The starting design is a nanobody set against the helices and loops of its target, a bacterial PIN domain-containing protein. All structures and binding effects described here are computed predictions, not experimental findings.

Target: MNLLLDTHALIWAANEPEKLPSAVRSAIEDPDNHIWISAVSAIEVAIKFRIGKLEGADELAKRFETVIAGFGFDQLPISVAHASLAGLLPFDHRDPFDRILIAQSQIEQYALVSNEKLFDQLGVIRFW

Starting design: EVQLVESGGGLVQAGGSLRLSCVASGITLSNRSNAWYRQPPGNERDWVATIMNDQTASADSVKGRFTVSRDNAKNTLYLQMNSLEPEDTATYYCWDVKSIIWGQGTLVTVSS

Structure prediction before any mutation:
């Protein structure tokens, strides 16, 4: 199963895994699952670190690629197709980072790991 | 030209069942995410159910009563609606996320 983590799920998986539901933690640890991390989470984590809003996950911000590789997570770059669809989604949800994750979930056919129930209304398969 | 055409709506009594169909042309539905939405009279459009590959999800209000499915050979998305309630009265739309295309809608009226 291909799972795309949202940024909050990544931060918890890397820093505070006890905050993840047991089903989510088990799915992330299952070797039959592929865990994908969007480039959009890299910029969001870096911004949170820069403005002092990233508690306890400094290593993730400073060494993002190394940290996600250490967990066995795969990198998902943002393509033009991802960005174009994100801009065109006909929903009132305005957060461009969320819109990119939704578009990537749809184009790549990855389930989105997120506790945000509102994403269901945007037509993603959400795992939580 | 890409089109999604819903059908199967109508008047049904509470407790009844309907199967909605959405036939696609100009695109192939396989390897896509497709969804059903509904718009109750005078209200905003609400998500009902999504299918992506062999995975499905549905809104809590319809869970256990509505089933989304897809027949790739017929290029058709389905919504099986069981145990219908008056609150299910709405225009039902199918949606293909990648092409950003809505169907025209099919009206479902559930009478008590």
């Amino acid at each position: 199963m291909n799972l795309l983590l949202d940024t909050h799920a990544l931060i918890w998986a890397a820093n505070e895994p006890e905050k993840l539901p047991s089903a989510v933690r088990s799915a992330i640890e299952d070797p039959d699952n592929h865990i994908w991390i969007s480039a959009v989470s890299a910029i969001e984590v870096a911004i949170k670190f820069r403005i002092g809003k990233l508690e306890g996950a400094d290593e993730l911000a400073k060494r993002f690629e190394t940290v996600i590789a250490g967990f066995g997570f795969d990198q998902l770059p943002i393509s033009v197709a991802h960005a174009s669809l994100a801009g065109l989604l006909p929903f009132d949800h305005r957060d461009p980072f969320d819109r990119i994750l939704i578009a990537q979930s749809q184009i790549e056919q990855y389930a989105l790991v997120s506790n945000e129930k509102l994403f269901d209304q945007l037509g993603v398969i959400r795992f939580w | 030209e890409v089109q999604l055409v819903e059908s199967g709506g109508g008047l049904v009594q509470a407790g009844g069942s309907l199967r909605l169909s959405c036939v696609a042309s100009g695109i192939t539905l396989s390897n896509r995410s497709n969804a059903w939405y509904r718009q109750p009279p005078g209200n905003e459009r609400d998500w009902v159910a999504t299918i992506m590959n062999d995975q499905t999800a549905s809104a809590d209000s319809v869970k256990g009563r509505f089933t989304v499915s897809r027949d790739n050979a017929k290029n058709t998305l389905y919504l099986q609606m069981n145990s219908l309630e008056p609150e299910d009265t709405a225009t039902y739309y199918c949606w293909d996320v990648k092409s950003i295309i809505w169907g025209q809608g099919t009206l479902v009226t559930v009478s008590s």

Numbering runs sequentially along each chain, without an antibody scheme. In the binder's CDR2, T50, M52, N53 and Q55 cover target Q109, Y110, G123 and I125. In CDR3, W95 rests on target P90, V97 on target Q106, and I100 on target L85 and L88. Framework Y37 and W47 meet target F91, D120 and Q121, while binder D60 forms a salt bridge with target K117.

Each binder mutant is compared with the parent sequence, the best design so far.

## Mutant 1

What does R32→K + N53→H + I100→P do?

Prediction: Binding is greatly reduced, and the model cannot place the binder reliably. Proline may disturb CDR3 where isoleucine lies against target L85 and L88, though the two substitutions beside target Q109 could also matter.

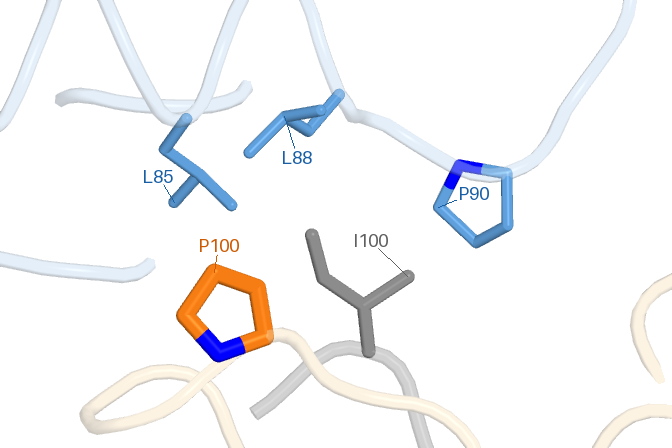
I100→P near target L85, L88 and P90, with the old side chain gray, the new one orange and target residues blue. These views use one predicted model apiece and draw its polar contacts as dashes; a bond that most other predictions lack is treated as absent in the text.

## Mutant 2

How does R32→V + S33→L + A57→D fare?

Prediction: A large loss, with no dependable bound structure. The original residues only graze target Q106, Q109 and I125, so their contacts do not explain it.

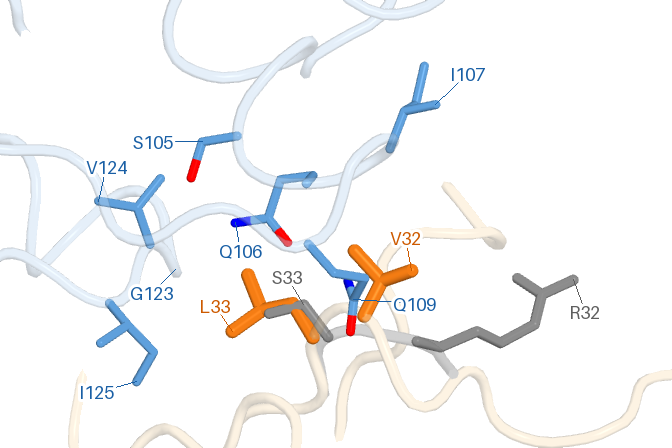
S33→L and R32→V, overlaid on the parent's pose, near target Q106 and Q109.

## Mutant 3

What follows from T50→L + N53→F + A57→N?

Prediction: Binding weakens. Binder L50 touches target G123 and V124 instead of G123 and I125, while F53 and N57 gain hydrogen bonds to target Q109 and V124, respectively. Binder W95, however, loses target P90, which may outweigh those additions.

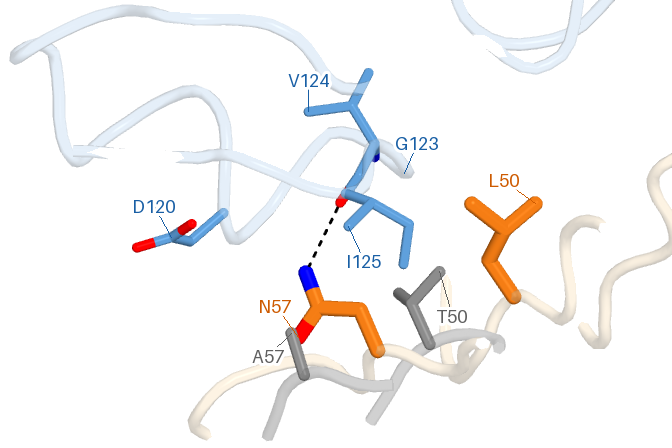
T50→L and A57→N beside target G123, V124 and I125.

## Mutant 4

What happens with S33→D + T50→G + V97→I?

Prediction: The mutant is far less likely to bind, and its position is uncertain. Glycine removes the side chain that meets target G123 and I125, a plausible cost, but the two changes near target Q106 may share the blame.

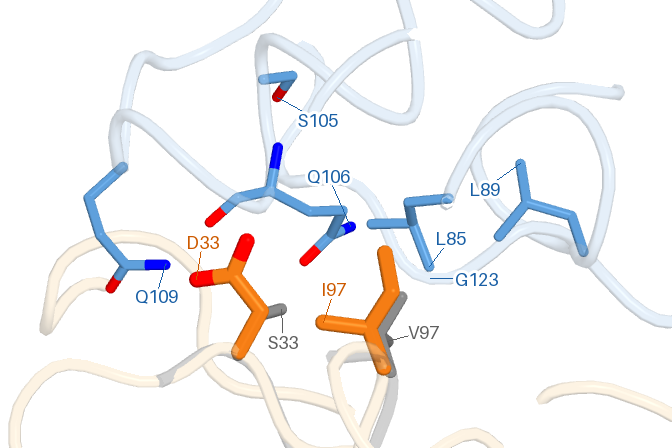
V97→I and S33→D, overlaid on the parent's pose, near target L85 and Q106.

## Mutant 5

How does N31→Y + Q55→E + I100→V compare?

Prediction: The calculation strongly disfavors it and settles on no clear complex. Valine may reach target L85 and L88 less well than isoleucine, and glutamate would bring a charge beside hydrophobic target I125.

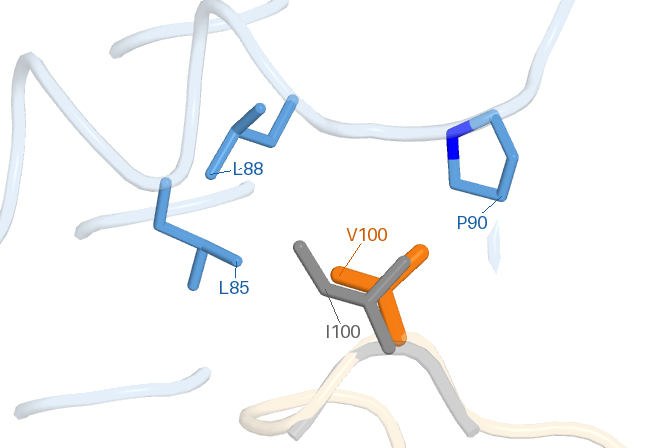
I100→V, overlaid on the parent's pose, near target L85, L88 and P90.

## Mutant 6

What is the effect of M52→L + T56→G + W95→Y?

Prediction: Binding weakens sharply, leaving the new contacts unknown. Branched leucine may fit target Q109, Y110 and I125 less well than flexible methionine, and tyrosine offers target P90 a smaller ring surface than tryptophan.

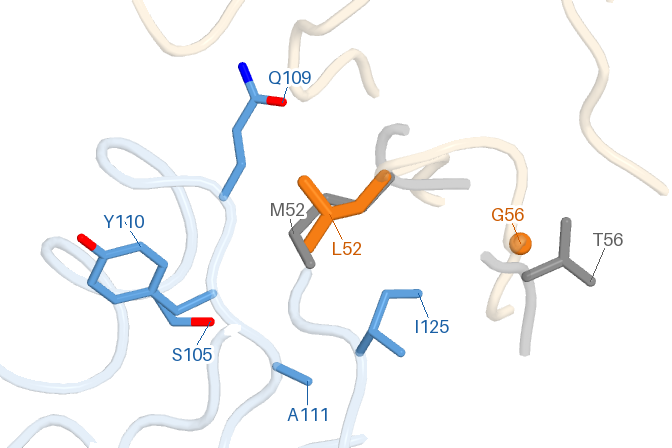
M52→L and T56→G near target Q109, Y110 and I125.

## Mutant 7

What about T56→I + W95→R + K98→D?

Prediction: A large loss, without a trustworthy placement. Aromatic rings stack well on proline, so swapping tryptophan for charged arginine at target P90 is a likely contributor. The other two positions have only faint contacts to lose.

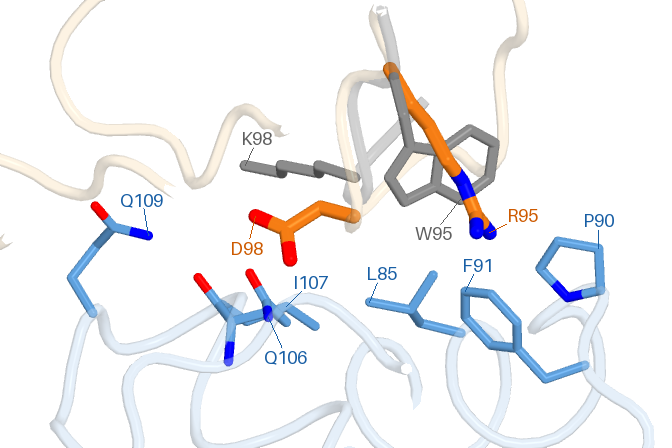
W95→R and K98→D, overlaid on the parent's pose, near target L85 and P90.

## Mutant 8

Where does S33→E + A57→S + I100→P lead?

Prediction: Binding is much less likely, and no arrangement is convincing. Proline again replaces the isoleucine on target L85 and L88, but its effect cannot be separated from the others, including a new charge near target Q106.

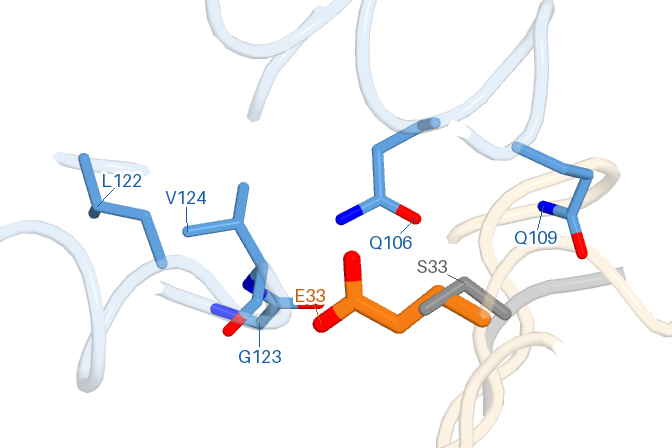
S33→E, overlaid on the parent's pose, near target Q106, Q109 and G123.

## Mutant 9

What does N34→L + M52→Y + N53→D do?

Prediction: Binding is improved, and this mutant becomes the parent sequence. Where methionine offers only packing, binder Y52 lies against target Q106, Q109 and I125 and hydrogen-bonds to target S105 and the I125 backbone. A ring with a polar tip seems to suit this mixed surface.

Binder D53 adds hydrogen bonds to target Q109, while binder L34, like the asparagine before it, has no lasting target contact. Nearby, binder T50 gains a hydrogen bond to the target G123 backbone, and binder A57 settles onto target I125. The credit belongs to the set.

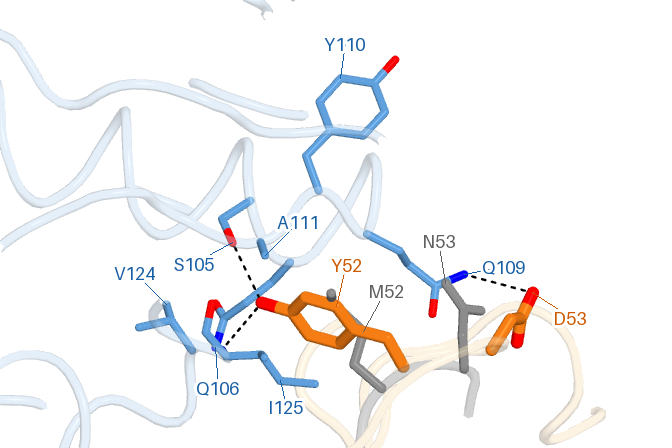
M52→Y and N53→D among target S105, Q106, Q109 and I125.

## Mutant 10

How does S33→R + I51→T + Y52→F fare?

Prediction: Binding drops steeply, and the model finds no reliable fit. Phenylalanine lacks the hydroxyl that tyrosine can offer target S105, and arginine replaces a serine bonded to the target Q106 backbone. Either could be costly.

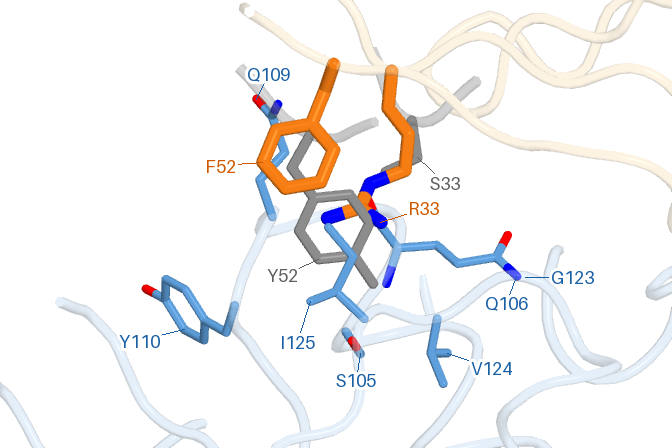
Y52→F and S33→R near target S105, Q106 and I125.

## Mutant 11

What happens with N31→D + S33→F + Q55→N?

Prediction: It is strongly disfavored, with the complex left unresolved. Binder N31 and Q55 only brush the target, so suspicion falls on position 33, where phenylalanine cannot supply serine's side-chain hydrogen bonding near target Q106.

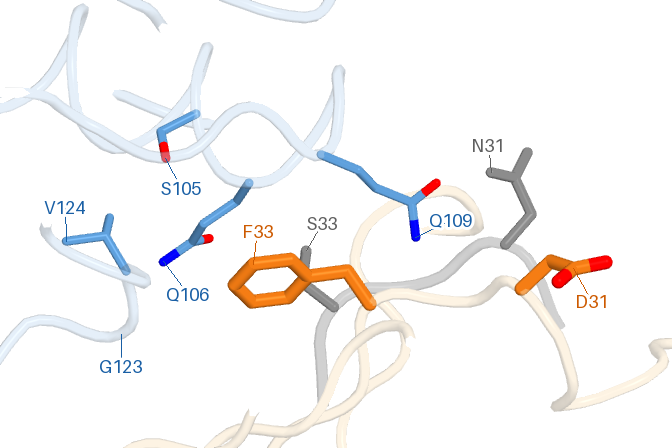
S33→F and N31→D near target Q106 and Q109.

## Mutant 12

What follows from S33→L + Y52→L + K98→M?

Prediction: A large loss, with no credible docking. The leucines replace residues that hydrogen-bond to target S105, Q106 and I125, probably leaving polar groups unpartnered. Binder K98 has no stable contact to give up.

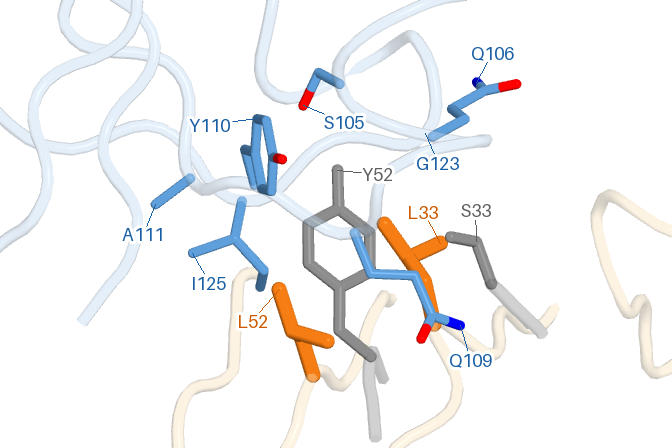
Y52→L and S33→L near target S105, Q106 and I125.

## Mutant 13

How does N31→H + R32→L + D53→Q compare?

Prediction: This mutant is much less likely to bind, and its contacts cannot be read. All three positions border target Q109. The longer glutamine may fail to reproduce aspartate's hydrogen bonding there.

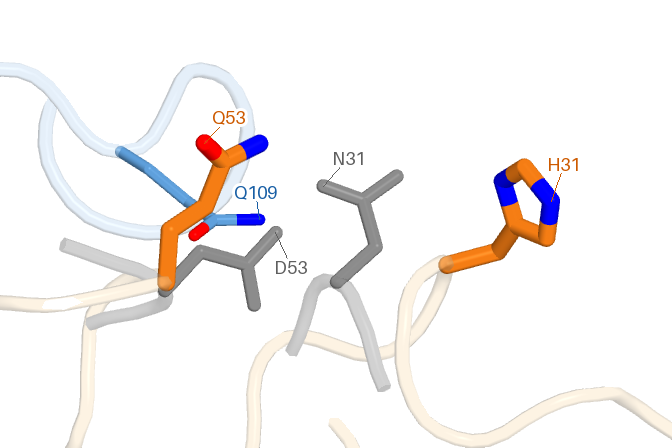
D53→Q and N31→H beside target Q109.

## Mutant 14

What is the effect of S33→H + I51→V + I100→F?

Prediction: Binding is greatly weakened, and the binder's placement is unclear. Histidine may disrupt the hydrogen bond to target Q106, while a flat phenyl ring may fit target L85, L88 and P90 less well than isoleucine.

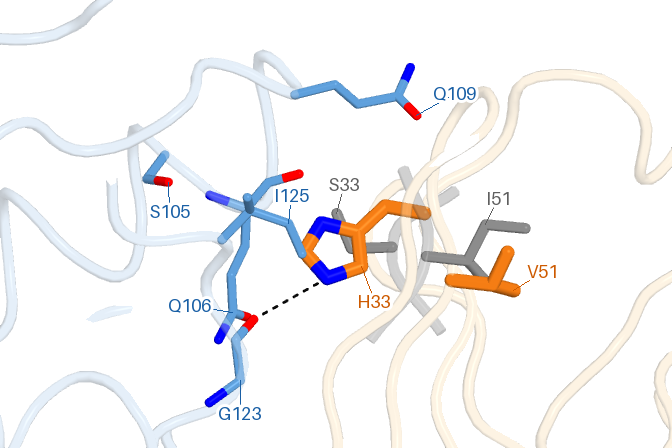
S33→H and I51→V near target Q106 and I125.

## Mutant 15

What about N31→L + S33→Q + A57→V?

Prediction: The calculation heavily disfavors it and yields no firm structure. Binder S33 and A57 already touch target Q106 and I125, respectively, so larger replacements may be hard to fit with binder Y52 on the same patch.

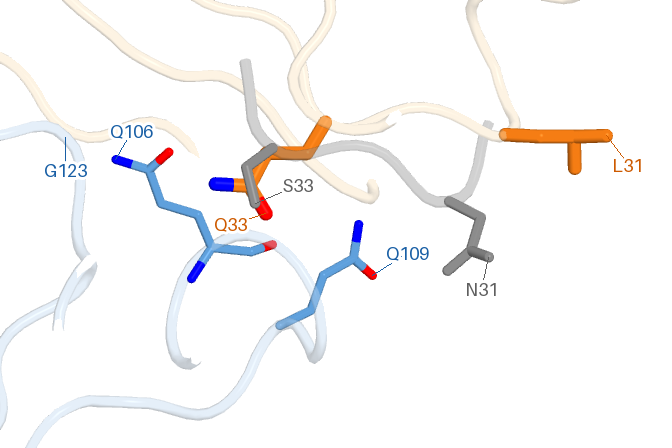
S33→Q and N31→L near target Q106, Q109 and G123.

## Mutant 16

Where does S33→Y + Y52→M + D53→N lead?

Prediction: Binding is about unchanged, so the parent sequence stays. Binder M52 lacks tyrosine's hydrogen bonds to target S105 and I125, and binder T50 lets go of target G123. In exchange, binder Y33 hydrogen-bonds to target Q106 and the G123 backbone, and binder Y37 and W102 reach target P90. Binder N53 still holds target Q109.

Position 33 can therefore accept a large residue, perhaps because its new bonds offset those lost at 52.

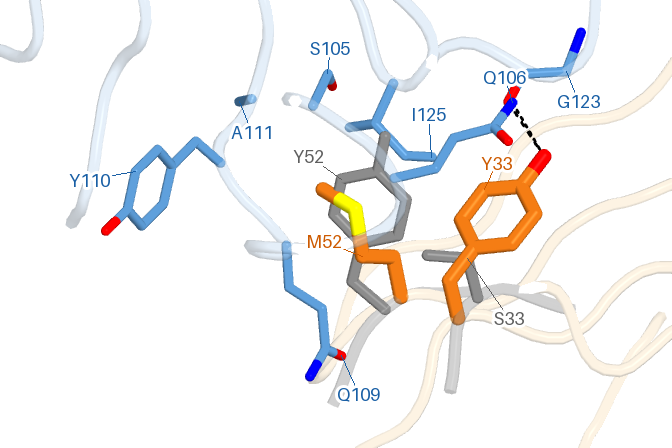
Y52→M and S33→Y among target S105, Q106, G123 and I125.

## Mutant 17

What happens with Q55→M + V97→T + K98→L?

Prediction: Binding strengthens, and these substitutions join the parent sequence. Glutamine only skims target A111 and I125, whereas binder M55 nestles against both, a plausible hydrophobic match. Binder T97 keeps target Q106 and adds target L85, and binder L98 lightly touches target L85 and I107.

Binder Y52 also gains packing against target S105, although binder S33 loses its hydrogen bond to target Q106. No single substitution can be credited.

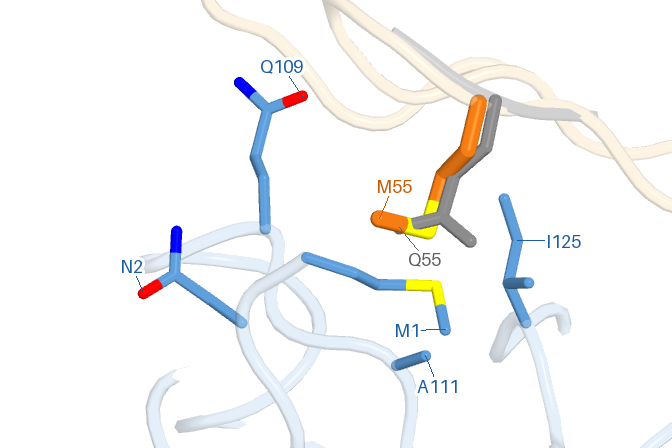
Q55→M near target M1, Q109, A111 and I125.

## Mutant 18

How does R32→S + D53→Y + T56→L fare?

Prediction: A large loss, with no well-defined complex. Binder D53 has the only firm contact of the three, with target Q109. Bulk alone is a doubtful explanation, since phenylalanine at 53 keeps that contact in mutant 3.

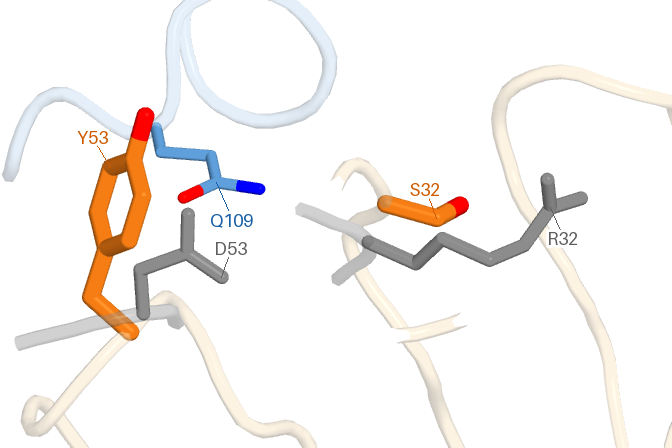
D53→Y and R32→S beside target Q109.

## What does this target want from a binder?

The best design is mutant 17, carrying N34→L + M52→Y + N53→D + Q55→M + V97→T + K98→L. Its predicted binding is greatly improved over the start, and its interface is modelled with confidence.

Final design: EVQLVESGGGLVQAGGSLRLSCVASGITLSNRSLAWYRQPPGNERDWVATIYDDMTASADSVKGRFTVSRDNAKNTLYLQMNSLEPEDTATYYCWDTLSIIWGQGTLVTVSS

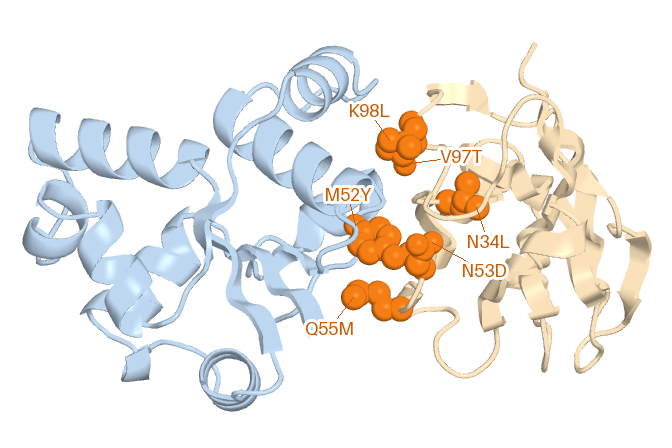
The whole final complex, with the target pale blue, the binder pale orange and side chains that differ from the start as orange spheres.

The predictions favor a CDR2 that combines packing with hydrogen bonds. Tyrosine at 52 spans target S105 and I125, threonine at 50 bonds to the target G123 backbone, and a short polar residue at 53 meets target Q109. Nonpolar M55 and A57 cover target I125, with the methionine also reaching target A111.

In CDR3, they favor tryptophan at 95 on target P90, compact threonine at 97 between target L85 and Q106, and isoleucine at 100 on target L85, L88 and P90. Framework Y37 and W47 hold target Q121, and binder D60 pairs with target K117, though alternatives to these three are untested.

The calculation disfavors mutants with leucine or phenylalanine at 52, glycine or leucine at 50, or replacements for W95 or I100. Serine is the safest choice at 33, where the only tolerated alternative is tyrosine, alongside M52 and N53. Because every mutant changes three residues, these preferences are inferences from combinations.